# Reshaping an antibody interface with Arabidopsis POT1C

The starting design was an antibody Fv modelled against Protection of telomeres protein 1c (POT1C) from Arabidopsis thaliana. All structures and outcomes described here are computed predictions, untested by experiment.

Target: MAKKRDSPKLIKIKDAIKLINQEVSLIGIVLEQREPKQCRNNDWICTLRIIDDTYPSPGLTVNVYSRTLEQLPQIKNHDDMILFTRIKMQTFDSGKRVNAACSRWVSSFALFEGEDLILHADEDTSAVFVWDGTDAPPASILAK

Starting design: VH: QLQLQESGPGLVKPSETLSLTCTVSGGSISSGDYYWGWIRQPPGKGLEWIGEIYYSGSTYYNPSLKSRVTISVDTSKNQFSLKLSSVTAADTAVYYCARETYYDFWSYDYYFDYWGQGTLVTVSS VL: SYVLTQPPSVSVAPGQTARITCGGNNIGSKSVHWYQQPPGQAPVVVVYYDEDRPSGIPERFSGSNSGNTATLTISRVEAGDEAVYYCQVWDSSSDHYVFGGGTKLTVL

In silico complex, binder last:
Amino acid sequence: MAKKRDSPKLIKIKDAIKLINQEVSLIGIVLEQREPKQCRNNDWICTLRIIDDTYPSPGLTVNVYSRTLEQLPQIKNHDDMILFTRIKMQTFDSGKRVNAACSRWVSSFALFEGEDLILHADEDTSAVFVWDGTDAPPASILAK
Amino acid sequence: QLQLQESGPGLVKPSETLSLTCTVSGGSISSGDYYWGWIRQPPGKGLEWIGEIYYSGSTYYNPSLKSRVTISVDTSKNQFSLKLSSVTAADTAVYYCARETYYDFWSYDYYFDYWGQGTLVTVSS
Amino acid sequence: SYVLTQPPSVSVAPGQTARITCGGNNIGSKSVHWYQQPPGQAPVVVVYYDEDRPSGIPERFSGSNSGNTATLTISRVEAGDEAVYYCQVWDSSSDHYVFGGGTKLTVL
């Protein structure tokens, strides 16, 4: 019994915005979080604006959905980082704008708290660095 | 480029059925990304949402009108329609058709981004 | 049914800031959309999802929503802004849209 799971590569926001209707994985600094709202179907949404070194303005809007309010990302600091896995890139406003959706079915996120922490993906190896907040990040991530 | 145009009789007798059609051009009802709605406005008064339809035929109706309203869609003609039965003078209004759009793929909240010009329907003997 | 309350009218001088309120119980947990209806014309969305603007709507239109009040703010008001403004939410208890009663903006 083998379950093959192809995780999308971690990419930069500048490249993600070109991949409309595709699932991407990316990491960014949370610049803004809008107040959570209850949807028509009683799910919860919060809207984040994130940046990386390739797309510092205007930033990428990511809508995060959950069943309950408590399952939404709990952003505490304006420098917190978030890793998104399998978020869907999309257009709206008659194709004039791009955002991403983090569904509660296929997507996931990991929130990293800390103002001075910088995480880098190694683009040459396509490696994904995951930090759980319990120890200092690996030196290879910080060297960047 | 997207345009919505209401059509139908401008005068309806009391107790009869008001029937309107919205013709969509510059876009497709069957794209699956939109709801298609009807909103009315009595002269000098505010907006009242009547209901909406998805291209598959799924509907939502204003509870205050639900017993009298039917919204239908004909994707082959790129049209959707309103029927309001047993009308009275209180149903005299400008009737608008409109498109509802979302702000992301998983959104369950919509807003009306394009409206028709409206058509006045008068209920009078 | 959920109730949205708007003042019937607001008057401002040209170049000043107009604030149009939309009151509702716990409206801060709902997405609020705002429509402009100039005299004799169809409505046009000017703000959706509390604070977002469609393409083509000038930056002087802005929105906010918290607690029991959502607000449409129009800075540097122009004569062309004279219109009736409606707020809108979804009422999930009975699955329908509710509009506010409308606010007539007069530019004096």

Binder residues carry H: or L: for the heavy or light chain, and target residues have no prefix. Numbering is sequential along each chain.

CDR-H3 supplied much of the interface: H:D104 hydrogen-bonded to N63 and Y65, and H:W106 lay against Y65, A101, S103 and W105. The target's R40 formed salt bridges with H:E52 and H:E100, with H:Y110, L:W90 and L:Y97 around it. In CDR-L2, L:D50 paired with K37, while L:E51 and L:D52 paired with R34.

## 1. H:Y103F/H:Y108G/L:S29Y

Originally, H:Y103 and L:S29 made backbone hydrogen bonds to N99 and Q38 respectively, and H:Y108 rested on C39 and N41. Replacing all three ranked far worse, and the starting design remained the lead. The variant could not be placed reliably on the target, so there were no contacts to explain the loss or implicate one substitution.

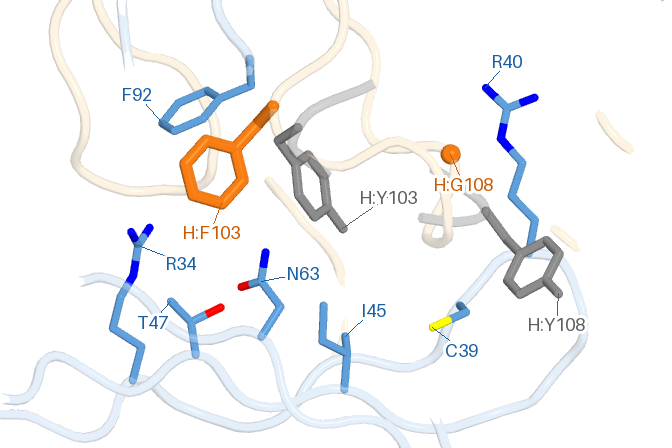
H:Y103F and H:Y108G near C39, R40, I45 and F92, with old side chains gray, new ones orange and target residues blue. Throughout, dashed lines are the polar contacts of just the one model drawn; the text follows the consensus of the predictions, so the two can differ.

## 2. H:S107N/H:Y108H/L:S29Y

This variant changed H:Y108 and L:S29 again, along with H:S107, whose backbone bonded to Y65. The modelled interface improved slightly, making this the current lead.

H:N107 and L:Y29 kept their backbone bonds and added packing, against C39 and Y65 for the asparagine and W44 for the tyrosine. H:H108 only grazed R40, and L:S55 lost some contact with D93 and K96. The added packing may have narrowly outweighed those losses.

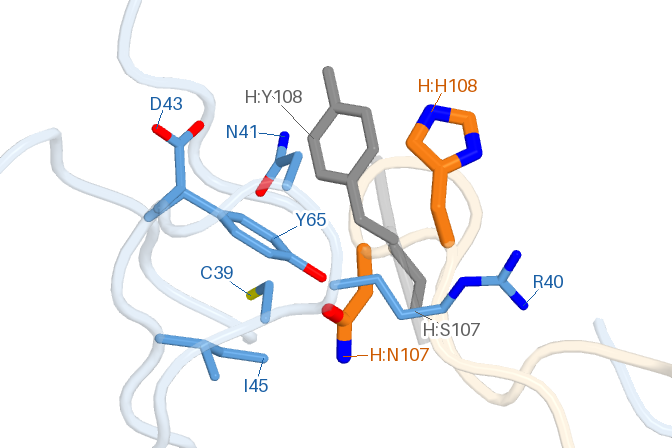
H:Y108H and H:S107N beside C39, R40, N41 and Y65.

## 3. H:F105S

In the current lead, H:F105 held Q90 through a backbone hydrogen bond. Serine was predicted to be tolerated, without a gain, and was not adopted. It kept that bond and added another to Q90, suggesting that the ring was dispensable. Elsewhere, H:Y34 and H:R99 reached D93, while H:W106 slipped off Y65.

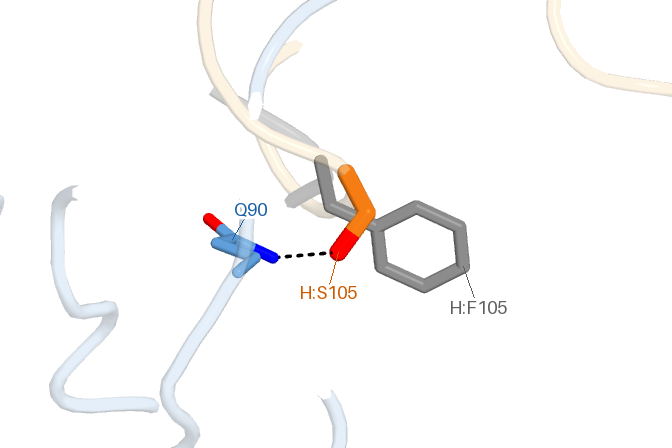
H:F105S next to Q90.

## 4. H:Y103F

H:Y103 leaned on F92 and bonded to N99 through its backbone. Removing its hydroxyl left the ranking about level and the lead unchanged. The phenylalanine kept the N99 bond but lay against I45 instead, apparently an even trade. New contacts from H:H108 to N41 and Y65 brought no evident benefit.

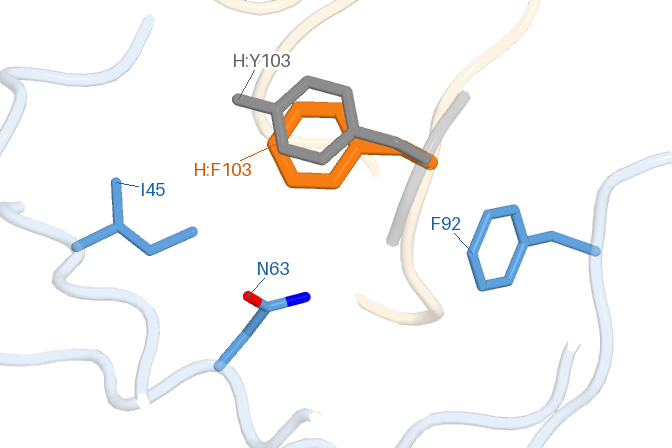
H:Y103F among I45, N63 and F92.

## 5. H:N107S

This reversion removed the asparagine side chain that touched C39 and Y65. Predicted binding hardly changed, and asparagine stayed. Serine lost the packing but preserved the backbone bond to Y65, probably the more important interaction, while H:H108 picked up N41.

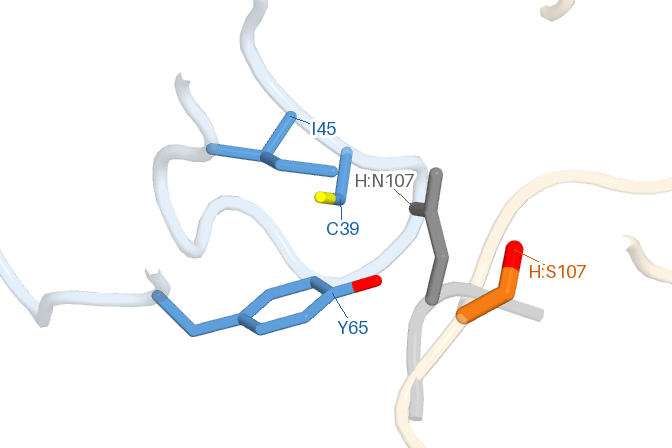
H:N107S with C39, I45 and Y65.

## 6. H:Y111W

H:Y111 had no consistent contact with the target. The tryptophan variant ranked about the same and was set aside. Although H:Y103 and H:D104 gained some packing, the larger ring found no partner itself, which may explain the flat result.

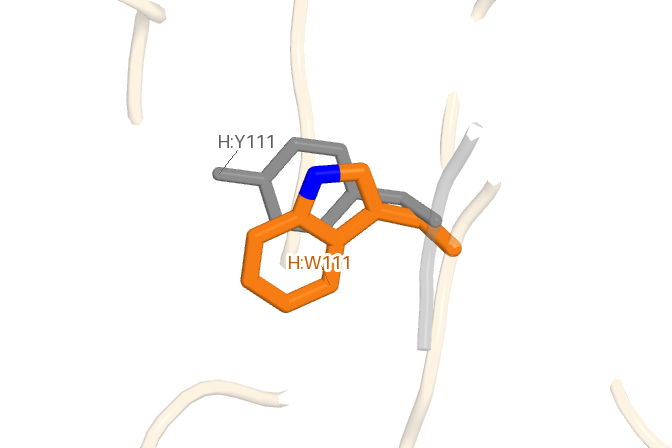
H:Y111W, with no target residue close enough to show.

## 7. H:Y102T/H:Y103F/H:N107S/H:H108G

Of these CDR-H3 residues, H:Y102 had no stable partner, H:Y103 met F92 and N99, H:N107 met C39 and Y65, and H:H108 brushed R40. With all four replaced, the modelled interface deteriorated, so the current lead stood.

H:F103 kept its partners, H:T102 grazed F92, and the backbones of H:S107 and H:G108 bonded to R40. However, the bond from H:107 to Y65 disappeared, as did the packing of H:Y110 against R40. A rearranged loop is a plausible cause, though no single substitution can be blamed.

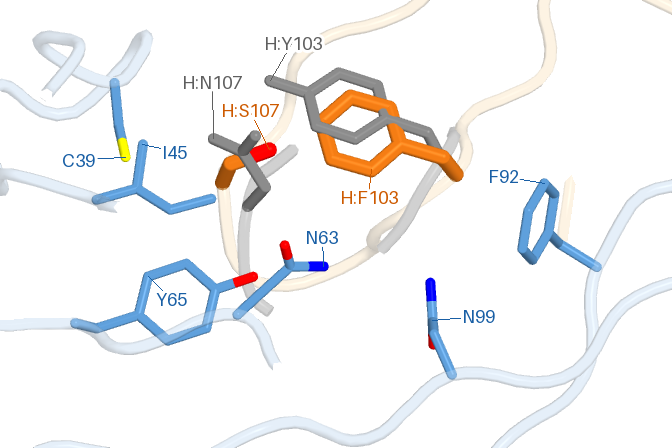
H:Y103F and H:N107S near C39, Y65, F92 and N99.

## 8. H:D33S/H:Y102T/H:F105E/H:Y111W

Among the residues replaced here, only H:F105 had a steady contact, its backbone bond to Q90. The combination was predicted to be advantageous and became the current lead.

H:W111 and L:Y48 now packed against F92, with H:T102 at its edge. H:E105 just reached K88, and H:H108 settled against N41, while H:S33 found no partner. Covering the hydrophobic F92 ring and placing an acid near a lysine may both have helped. H:Y111W had been neutral alone, so its new contact apparently depended on the accompanying changes.

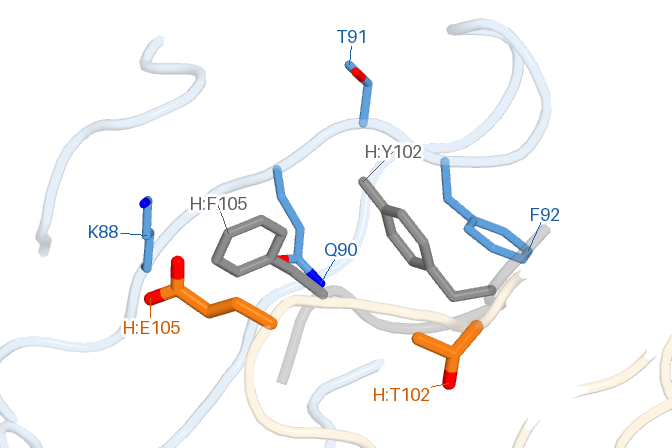
H:F105E and H:Y102T alongside K88, Q90, T91 and F92.

## 9. H:G32S/H:Y55T

Neither H:G32 in CDR-H1 nor H:Y55 in CDR-H2 steadily engaged the target. Replacing them made little difference to predicted binding, and neither substitution was kept. The new residues likewise stayed off the interface. Elsewhere, gains at R40 and K96 may have balanced lost light-chain backbone bonds to K37 and R97.

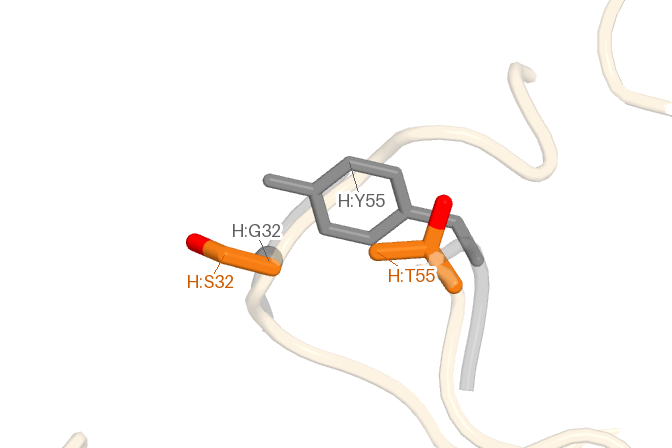
H:G32S and H:Y55T, with no target residue within drawing range.

## 10. H:N107S

In the current lead, H:N107 both hydrogen-bonded to Y65 and rested against it. Serine again ranked about level and was not carried forward. Its backbone bonded to Y65, which again suggested that the longer side chain was optional.

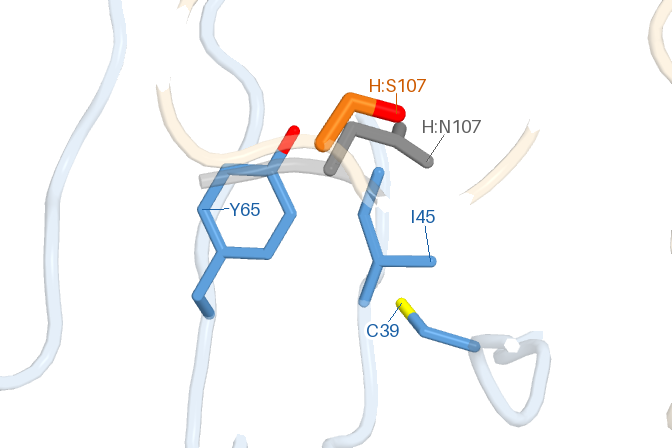
H:N107S beside C39, I45 and Y65.

## 11. H:W106F/H:H108G

H:W106 lay across Y65, S103 and W105, while H:H108 touched N41 and shared a backbone bond with R40. Shrinking both was predicted to be tolerated, but the lead did not change. H:F106 packed against Y65, K88 and A101, and H:G108 still bonded to R40. A smaller aromatic and a bare backbone seemed sufficient here, so glycine at H:108 was not damaging in every setting.

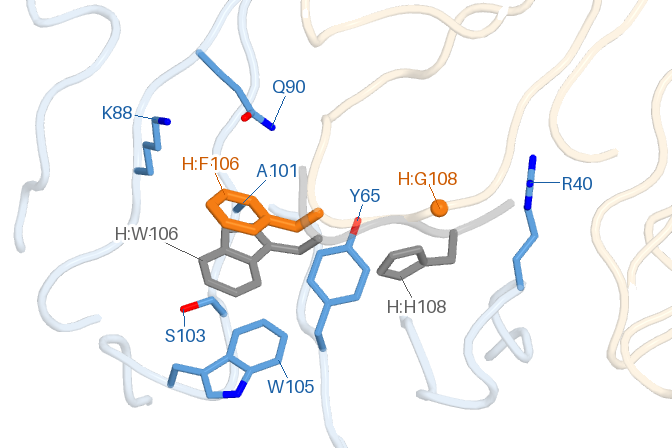
H:W106F and H:H108G with R40, Y65, K88, A101 and W105.

## 12. H:G32S/H:N107S

This pairing altered H:G32, which lacked a steady partner, and H:N107, which contacted Y65. The variant was expected to bind about as well as the current lead, which was retained. H:S32 stayed uninvolved and H:S107 bonded to Y65 through its backbone. Packing gained at I45 and T47 perhaps offset L:Y48 leaving F92.

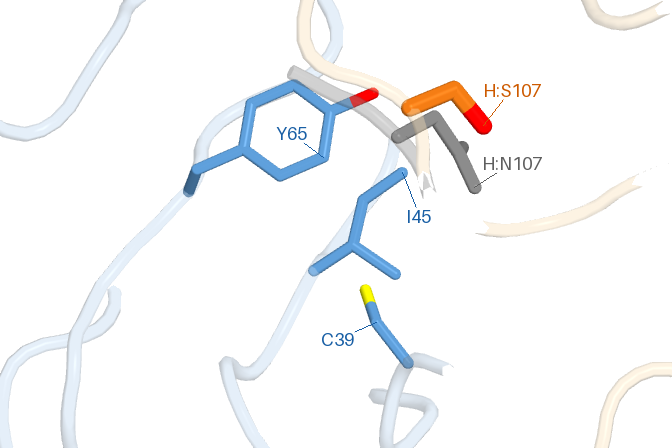
H:N107S near C39, I45 and Y65.

## 13. H:Y55H/H:Y103F

H:Y55 still lacked a stable contact, and H:Y103 now touched only F92. Predicted binding was stronger with both replaced, and the variant became the current lead.

H:F103 nestled among I45, N63 and F92, with backbone bonds to Q90 and N99, whereas H:H55 made no steady contact. Losing the hydroxyl may have let the ring seat more closely in this version of the loop. However, H:Y103F alone had been neutral in an earlier lead, and an indirect contribution from H:Y55H cannot be excluded.

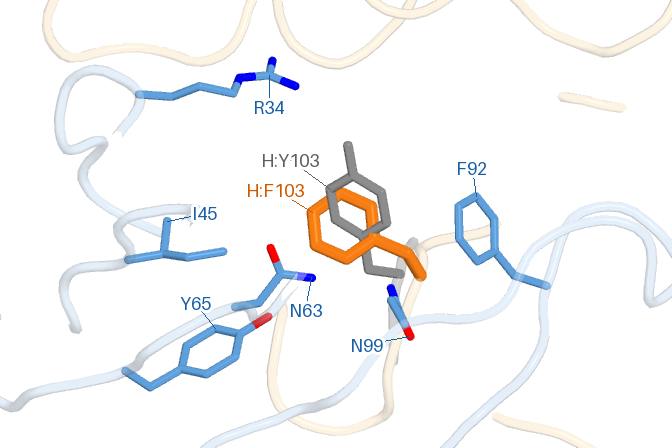
H:Y103F among I45, N63, F92 and N99.

## 14. H:H108S

H:H108 rested on N41 and bonded to R40 through its backbone. Serine ranked much the same, so histidine was retained. H:S108 added hydrogen bonds to R40 and N41, and H:W111 regained F92, but H:Y110 lost its packing against R40. The extra bonds may have done little more than replace bonds to water.

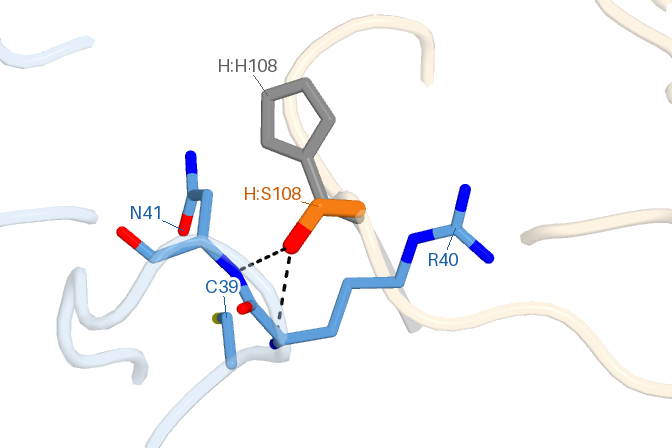
H:H108S next to C39, R40 and N41.

## The final design and what the target favors

The best design was variant 13, which also carried the substitutions of variants 2 and 8. It ranked far better than the start, with a confidently predicted interface.

Final design: VH: QLQLQESGPGLVKPSETLSLTCTVSGGSISSGSYYWGWIRQPPGKGLEWIGEIYHSGSTYYNPSLKSRVTISVDTSKNQFSLKLSSVTAADTAVYYCARETTFDEWNHDYWFDYWGQGTLVTVSS VL: SYVLTQPPSVSVAPGQTARITCGGNNIGYKSVHWYQQPPGQAPVVVVYYDEDRPSGIPERFSGSNSGNTATLTISRVEAGDEAVYYCQVWDSSSDHYVFGGGTKLTVL

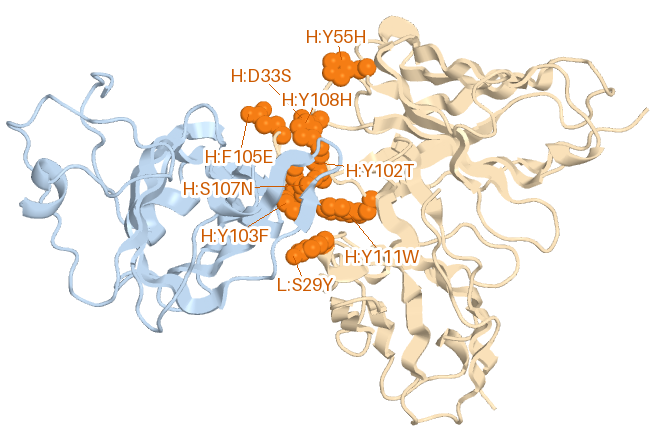
The final complex, with the target pale blue, the binder pale orange and side chains that differ from the start as orange spheres.

The predictions favor acidic side chains facing the target's basic ones: H:E52 at R40, L:D50 at K37, L:E51 and L:D52 at R34, and H:E105, which ended in a salt bridge with K88. Aromatics at H:Y60, H:Y110, L:W90 and L:Y97 surrounded R40, and H:D104 bonded to N63 and Y65. Of these positions only H:105 was varied, so support for the rest is structural.

The models also favor aromatic packing: phenylalanine at H:103 between I45 and F92, tryptophan or phenylalanine at H:106 against Y65, and tyrosine at L:29 against W44. H:107 and H:108 accepted small side chains and seemed to matter mainly for their backbone bonds to Y65 and R40.

The combination to be wary of is H:F103 with glycine at H:108. Both variants that ranked worse contained it, although each residue was tolerated elsewhere and the pair was never isolated. Every predicted gain came from several substitutions together, so these preferences are best judged in the context of the whole loop.